Researcher: The target is an anti-sigma factor antagonist from Nocardia, with this sequence: MGYEGHSGCTADVIAVGGFVVVAAAGEVDSHTAPRLDAAVQQAVTRQPEQLIVDLSAVEFFDSSGMNVLVRALRQAGRVLVVAARPVRRVVEVTGLSTVFTLFDDIDAAVADAATHTNG

The starting minibinder has this one: MSPREKRANKLGIRLLKAVRREIGGHFSEEDLEGVKKVREFVKKMPEEEYEYLMKIIEDLIENLEN

Predicted structure:
């Protein structure tokens, strides 16, 4: 009945501006990270040159979630992360912003992806 | 360097090396600049956030190295 915090995560694969996007919300920890990972694995099935992971609605993000993002780098050319305060902070203070490209919102990520196509 | 800075430097380098190894690359000068930023962050970081950060970094290293 009571709030436990960190009780759930949603993650879905969608398309925005012709790019594959994993859109997640809620809390990502060791219990829920498999949900995020499943969406990412679905998204990378066609080995996209660019994968956008929208975590702007994620309220908690730990090493389990970060590990999912790191694994995505093996399967996509670039991983673009849309992040709000808690997730953005974690990526920045761990030094992993040298590995991911961070954006404030989905529109910015899509615009950047459009300028970095191979064509 | 302070004790926080020394720990952040050591673990930051180890983390980025582990990540780069995972994705088929090598630790770079850009990654070294990233570690320098982490050192700056930990100087001013509240103790609770610092402890949380170190736990995240240690967990990531463990997962990536085994």
């Amino acid at each position: 009945m009571g709030y436990e915090g960190h009780s759930g995560c949603t993650a879905d694969v969608i398309a925005v501006g012709g790019f594959v996007v994993v859109a997640a919300a809620g809390e990502v920890d060791s219990h829920t990270a498999p949900r995020l990972d499943a969406a990412v694995q679905q998204a990378v099935t066609r080995q996209p040159e660019q994968l956008i992971v929208d975590l702007s609605a994620v309220e908690f993000f730990d090493s389990s979630g970060m590990n999912v993002l790191v694994r995505a780098l093996r399967q996509a050319g670039r991983v673009l992360v849309v992040a709000a305060r808690p997730v953005r902070r974690v990526v920045e203070v761990t030094g992993l912003s040298t590995v991911f490209t961070l954006f404030d919102d989905i529109d910015a990520a899509v615009a950047d992806a459009a300028t970095h196509t191979n064509g | 360097m302070s004790p926080r800075e020394k720990r952040a430097n050591k673990l930051g380098i180890r983390l980025l090396k582990a990540v780069r190894r995972e994705i088929g690359g090598h630790f770079s000068e850009e990654d070294l600049e990233g570690v320098k930023k982490v050192r700056e962050f930990v100087k001013k970081m509240p103790e609770e956030e610092y402890e949380y950060l170190m736990k995240i970094i240690e967990d990531l290293i463990e997962n990536l190295e085994n």

Where do they meet?

Modeller: The structures and every change in binding here are computed, with none measured. The site is mostly helical, with a hydrophobic surface formed by the target's V70, L73, V90, V93, L96 and V99, alongside its charged R74 and R89. Binder helix 1 lies against target V70, R74 and L96, helix 2 meets target V93 and T98, and helix 3 runs from target R89 past F60 to N67.

Researcher: The first mutant is L53Q, in helix 3, where the leucine rests against target V93 and T94. Is it an upgrade?

Modeller: Yes, a predicted upgrade, and it becomes the working design. Glutamine keeps the contact with V93 and gives up T94, while binder D59 gains a hydrogen bond to target S63. The position may suit a side chain with a polar tip better than a wholly hydrophobic one.

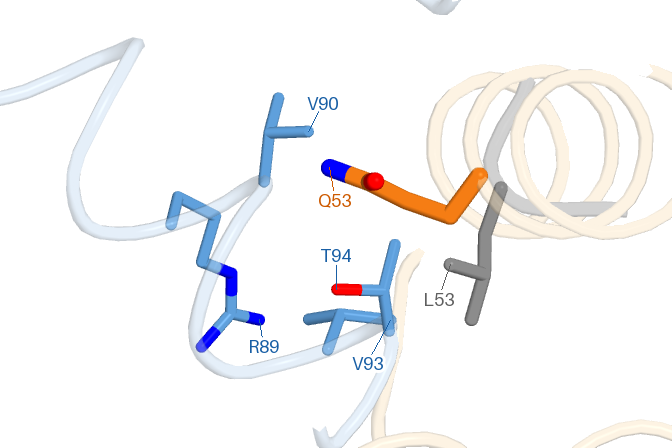
L53Q beside target R89, V90, V93 and T94, with the old side chain gray, the new one orange and target residues blue. Throughout, dashed lines are the polar contacts of just the one model drawn; some don't hold up in repeat predictions, and the text doesn't count them.

Researcher: Binder F41, in helix 2, touches target E92 and V93. Would F41M loosen the grip?

Modeller: No, the modelled grip tightens, so this swap is kept too. Methionine stays on V93 and meets target R89 in place of E92. Its flexible chain probably fits beside the arginine more easily than a rigid ring does.

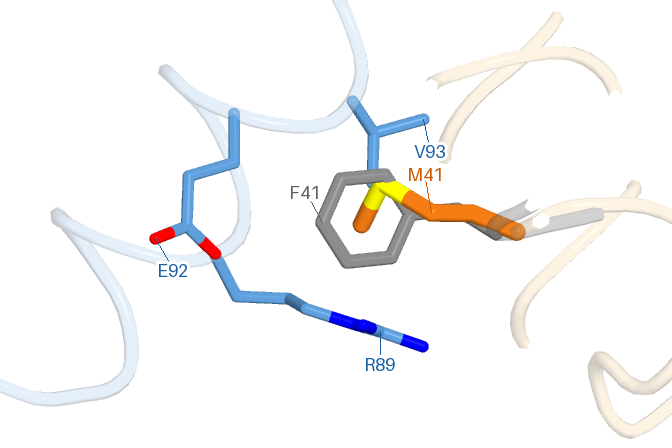
F41M with target R89, E92 and V93.

Researcher: Binder E49, in helix 3, forms a salt bridge with target R89. Does E49Y make the binder stick better?

Modeller: No, predicted binding is far worse, and E49 stays. Tyrosine only grazes the arginine. Binder M41 also loses R89, the binder's loop residue M45 leaves target V93, and binder Y52 loses its hydrogen bond to the backbone of target F61. The charge pair may hold this whole region in place.

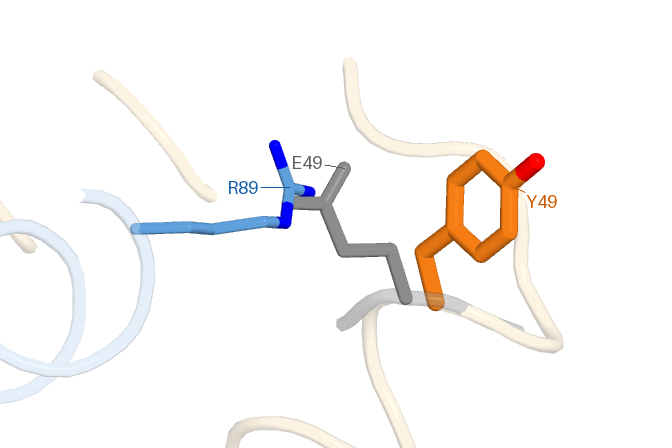
E49Y with target R89.

Researcher: Binder M41 lies against target R89 and V93, while Y52 in helix 3 touches target F60 and makes that backbone bond. Will M41I with Y52H engage the target more strongly?

Modeller: No, about as strongly in the prediction, so neither is adopted. Isoleucine only brushes target R89, E92 and V93, histidine hardly reaches F60, and binder D59 leaves target S63. These thinner contacts don't explain why the result holds level.

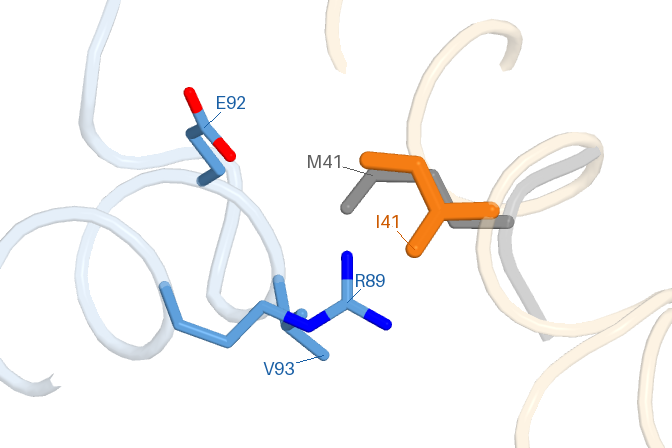
M41I with target R89, E92 and V93.

Researcher: In helix 1, L16 sits on target G95 and L96. Is the binder improved by L16F?

Modeller: It appears not; computed binding worsens, and leucine stays. The ring keeps those contacts and adds target V99, but binder V19 loses V99, and binder R20 and D31 lose their hydrogen bonds to target T98. Despite some new packing elsewhere, the extra bulk seems to displace useful neighbours.

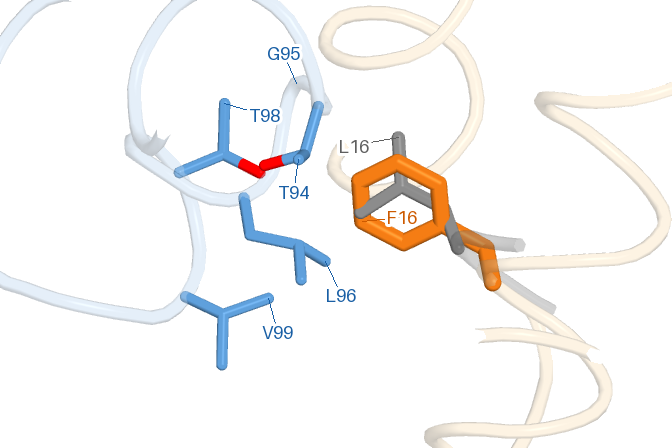
L16F with target G95, L96, T98 and V99.

Researcher: Binder Q53 touches target V93. Is Q53Y an upgrade?

Modeller: No, more of a predicted sidegrade, so glutamine remains. Tyrosine spreads over target R89, V90 and V93, while binder M41 loses R89 and binder Y52 loses its backbone bond. The gains and losses may cancel. Like glutamine, tyrosine has a polar tip, which could help it fit here.

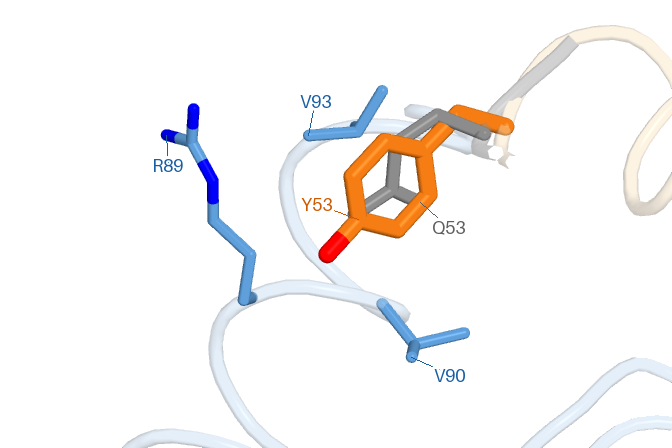
Q53Y with target R89, V90 and V93.

Researcher: E30, in helix 2, skims target T98, and binder Q53 still rests on target V93. Would a mutant with E30N and Q53L lose grip?

Modeller: Yes, its grip is expected to loosen greatly, and both swaps are dropped. Asparagine still skims T98, leucine regains target T94, and binder M41 loses target R89. Restoring leucine plausibly undoes the earlier gain, but removing the charge at binder position 30 could also matter, and this pair cannot separate the two.

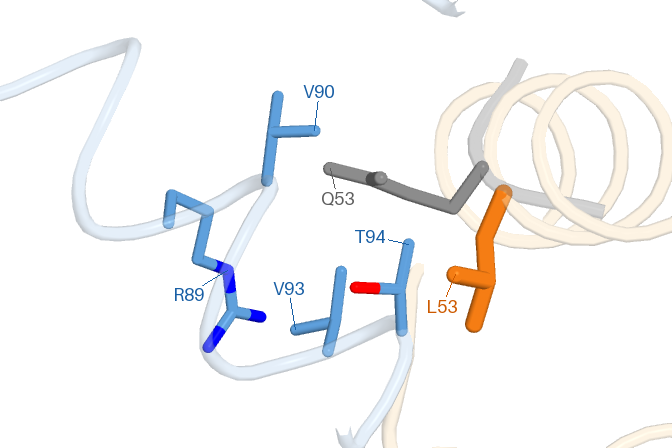
Q53L with target R89, V90, V93 and T94.

Researcher: In helix 3, E49 pairs with target R89, and L60 nestles against target S63, M66 and N67. Does E49S with L60Y improve binding?

Modeller: No, it makes predicted binding far worse, so the working design stands. The binder cannot be placed reliably, which leaves no new contacts to read. Serine cannot form the salt bridge and tyrosine may be too large for the leucine's space, so either could be responsible.

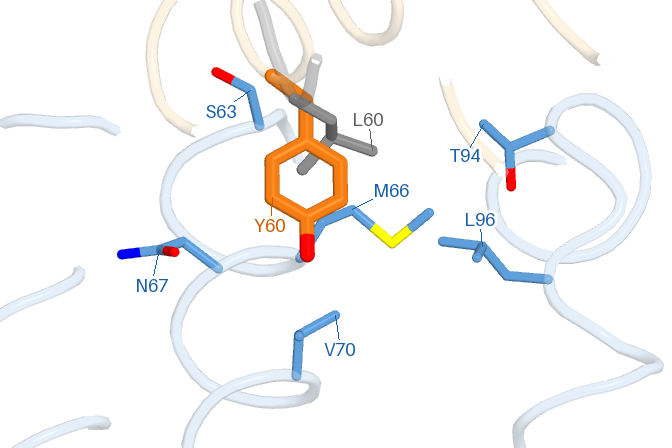
L60Y with target S63, M66, N67 and V70.

Researcher: L15, in helix 1, contacts target T94 and L96. Will L15S let the binder engage more strongly?

Modeller: No, less strongly as modelled, and leucine is retained. Serine makes only slight contact with T94. Over in helix 3, D59 loses target S63 and L60 loses target N67. A small polar side chain probably leaves this hydrophobic patch poorly covered.

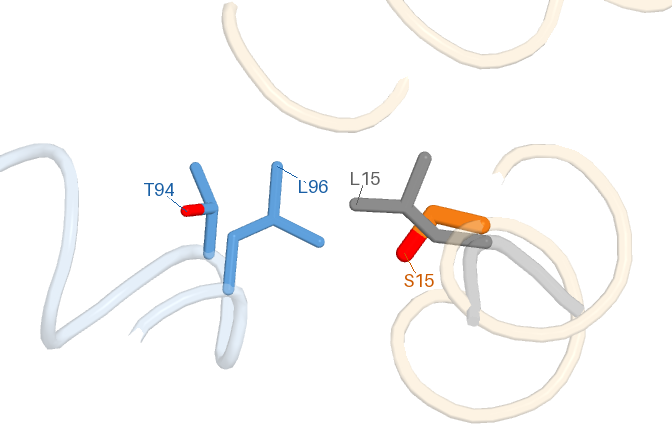
L15S with target T94 and L96.

Researcher: E22, in helix 1, forms a salt bridge with target R74, as binder E49 does with target R89. Is the binder improved by E22S with E49A?

Modeller: It appears not; predicted binding falls sharply, and neither swap is kept. Serine still touches R74 without the charge pairing, while alanine has no lasting contact. Binder Q53 gains a hydrogen bond to the backbone of target V93, but binder V38, M41 and M45 all lose packing. The resemblance to E49Y suggests position 49 as the cause, without isolating it.

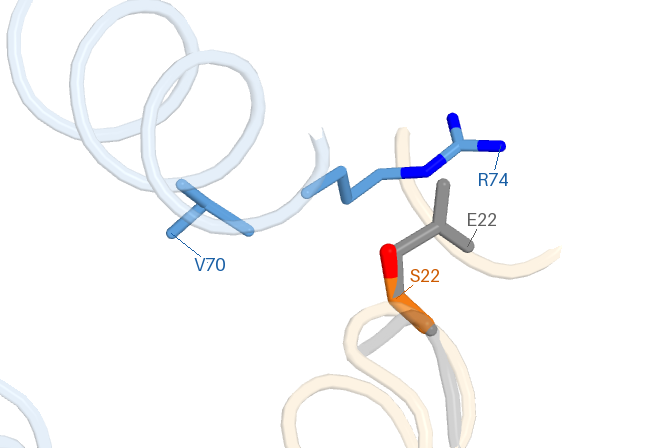
E22S with target V70 and R74.

Researcher: V38, in helix 2, leans on target V93. Is V38L an upgrade?

Modeller: No, a computed downgrade, so valine stays. Leucine reaches the same V93, while binder L15 and L16 both lose target L96 and binder D59 loses its hydrogen bond to target S63. The longer side chain may wedge helix 1 away from the surface.

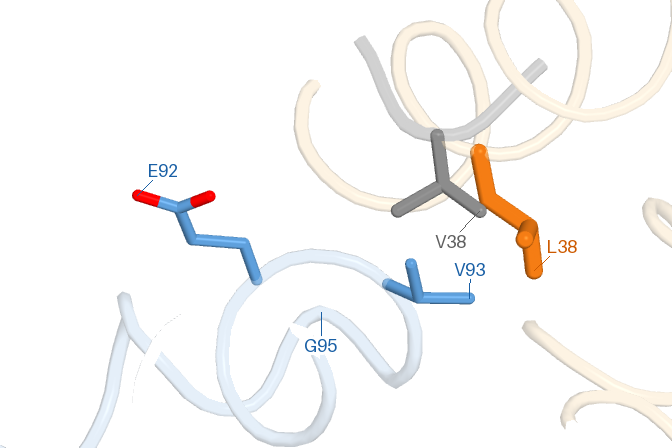
V38L with target E92, V93 and G95.

Researcher: Binder L16 covers target G95 and L96, and binder Y52 meets target F60 and the F61 backbone. Would L16Y with Y52E loosen the grip?

Modeller: Yes, the predicted grip is much looser, and both are discarded. The new tyrosine reaches target V99 and hydrogen-bonds to target T98 and the G95 backbone, but the glutamate finds no stable partner. As with L16F, binder V19 loses V99 and binder R20 loses its bond to T98. Crowding at one position and lost aromatic packing at the other may both contribute.

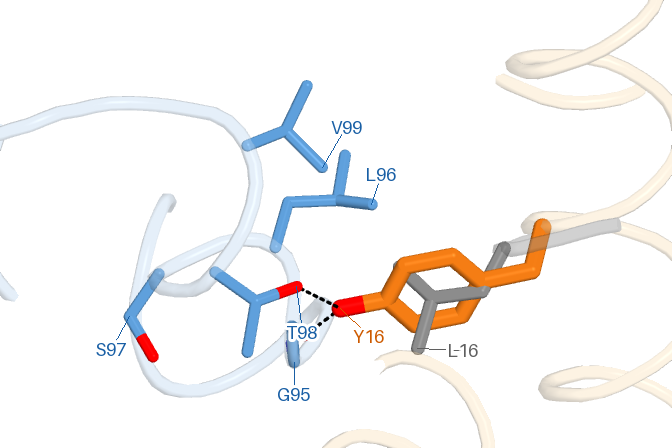
L16Y with target G95, L96, T98 and V99.

Researcher: E22K reverses the charge of the binder residue paired with target R74. Does it make the binder stick better?

Modeller: No, modelled binding stays roughly where it was, and the swap is not taken up. Lysine puts a positive charge near the arginine at no evident cost. That suggests this salt bridge contributes little, perhaps because water screens the charges.

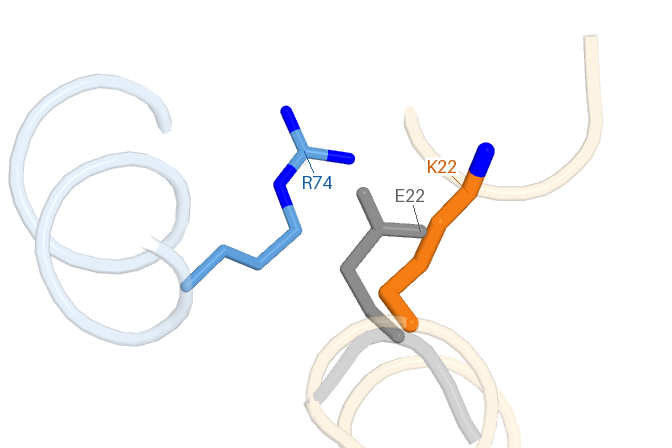
E22K with target R74.

Researcher: E49Q replaces the binder glutamate paired with target R89 by an amide. Will it engage more strongly?

Modeller: No, it is expected to engage far less strongly, so glutamate remains. Glutamine scarcely meets R89, and binder M41, M45 and Y52 lose the same contacts as with E49Y. Because glutamine is nearly the same size and shape as glutamate, this is good evidence that the negative charge itself matters.

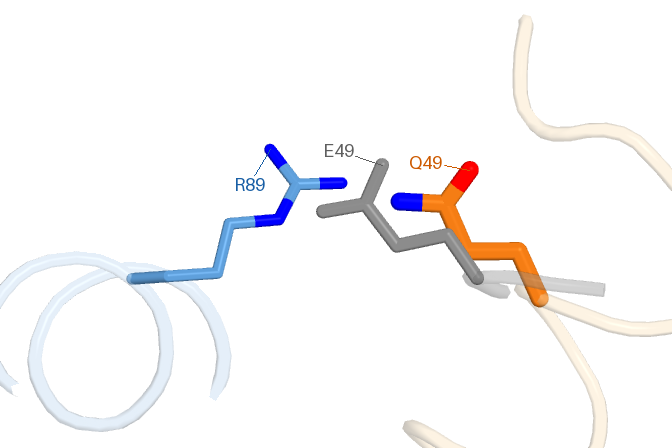
E49Q with target R89.

Researcher: Binder E22 pairs with target R74, and G34, in helix 2, lightly touches target T98. Is the binder improved by E22Y with G34A?

Modeller: It appears so in the prediction, and both join the working design. Tyrosine lies across target V70, R71 and R74, and alanine settles against target G95. Broader packing may be worth more than the salt bridge, while alanine may fill a small gap and steady its helix. Neither swap can be credited alone.

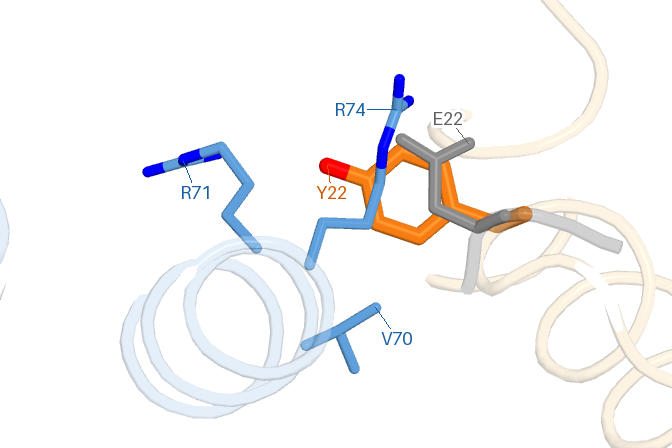
E22Y with target V70, R71 and R74.

Researcher: I56, in helix 3, fits against target D62, S63 and V90. Is I56M an upgrade?

Modeller: No, a predicted downgrade, and isoleucine stays. Methionine touches the same residues, but binder D59 loses target S63 and binder L60 loses target N67. The stiffer, branched isoleucine may seat this stretch of helix better.

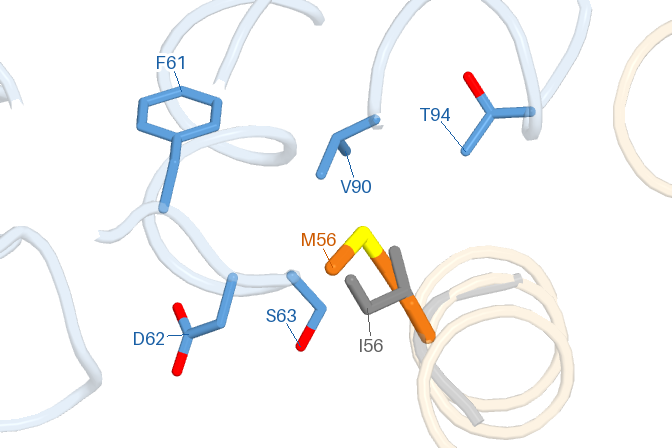
I56M with target D62, S63 and V90.

Researcher: L64, near the end of helix 3, only just reaches target V70. Would L64A lose grip?

Modeller: No, the computed grip stays about the same, and the working design is unchanged. Alanine makes no persistent contact, and binder L60 picks up target T94. The leucine probably adds little to the interface.

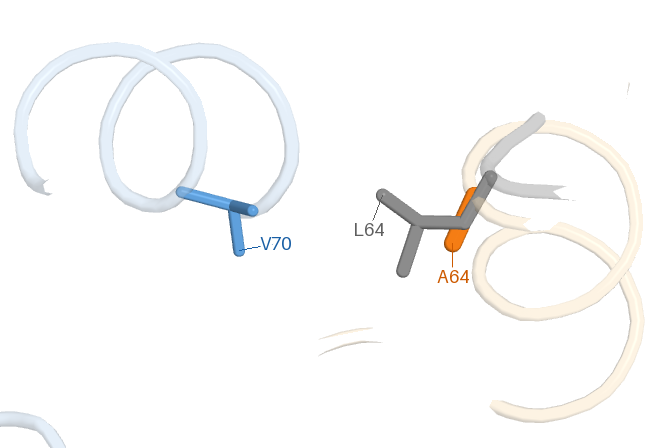
L64A with target V70.

Researcher: Which design comes out best overall?

Modeller: The one carrying L53Q, F41M, E22Y and G34A. It has a confidently modelled interface and is predicted to bind far better than the start. Its sequence is: MSPREKRANKLGIRLLKAVRRYIGGHFSEEDLEAVKKVREMVKKMPEEEYEYQMKIIEDLIENLEN

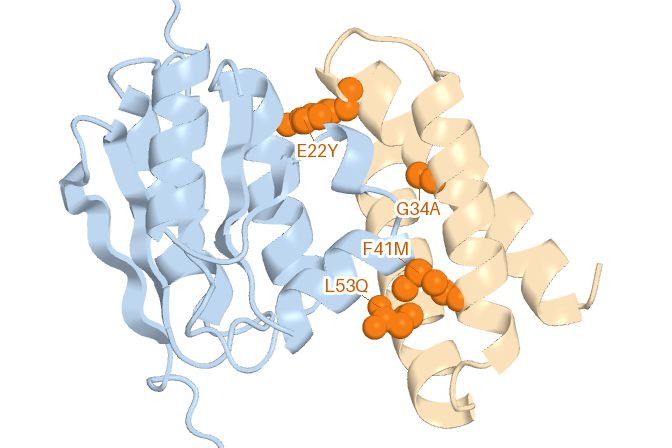
The final complex, with the target pale blue, the binder pale orange and the side chains changed by E22Y, G34A, F41M and L53Q as orange spheres.

Researcher: What does this target want from a binder?

Modeller: The predictions most clearly favor a negative charge at binder position 49, facing target R89, since every mutant lacking that glutamate fares far worse. Target R74 is less demanding: binder position 22 tolerates lysine, and tyrosine there is favored together with alanine at 34.

They also favor aliphatic side chains of the right size, with binder L15 and L16 over target L96, binder V38 on target V93, and binder I56 against target V90. Near V93, binder position 41 prefers flexible methionine to phenylalanine, and 53 prefers glutamine to leucine, with tyrosine about as good as glutamine. The best design also keeps binder Y52 and L60 and the hydrogen bonds from binder R20, D31 and D59, though no swap isolates their worth.

The changes to avoid, on these predictions, are neutralizing binder position 49, shrinking 15 to serine, putting a ring at 16, lengthening 38 and trading the branched side chain at 56 for methionine. A larger residue can gain contacts of its own while costing its neighbours theirs, so each swap needs judging across the whole interface.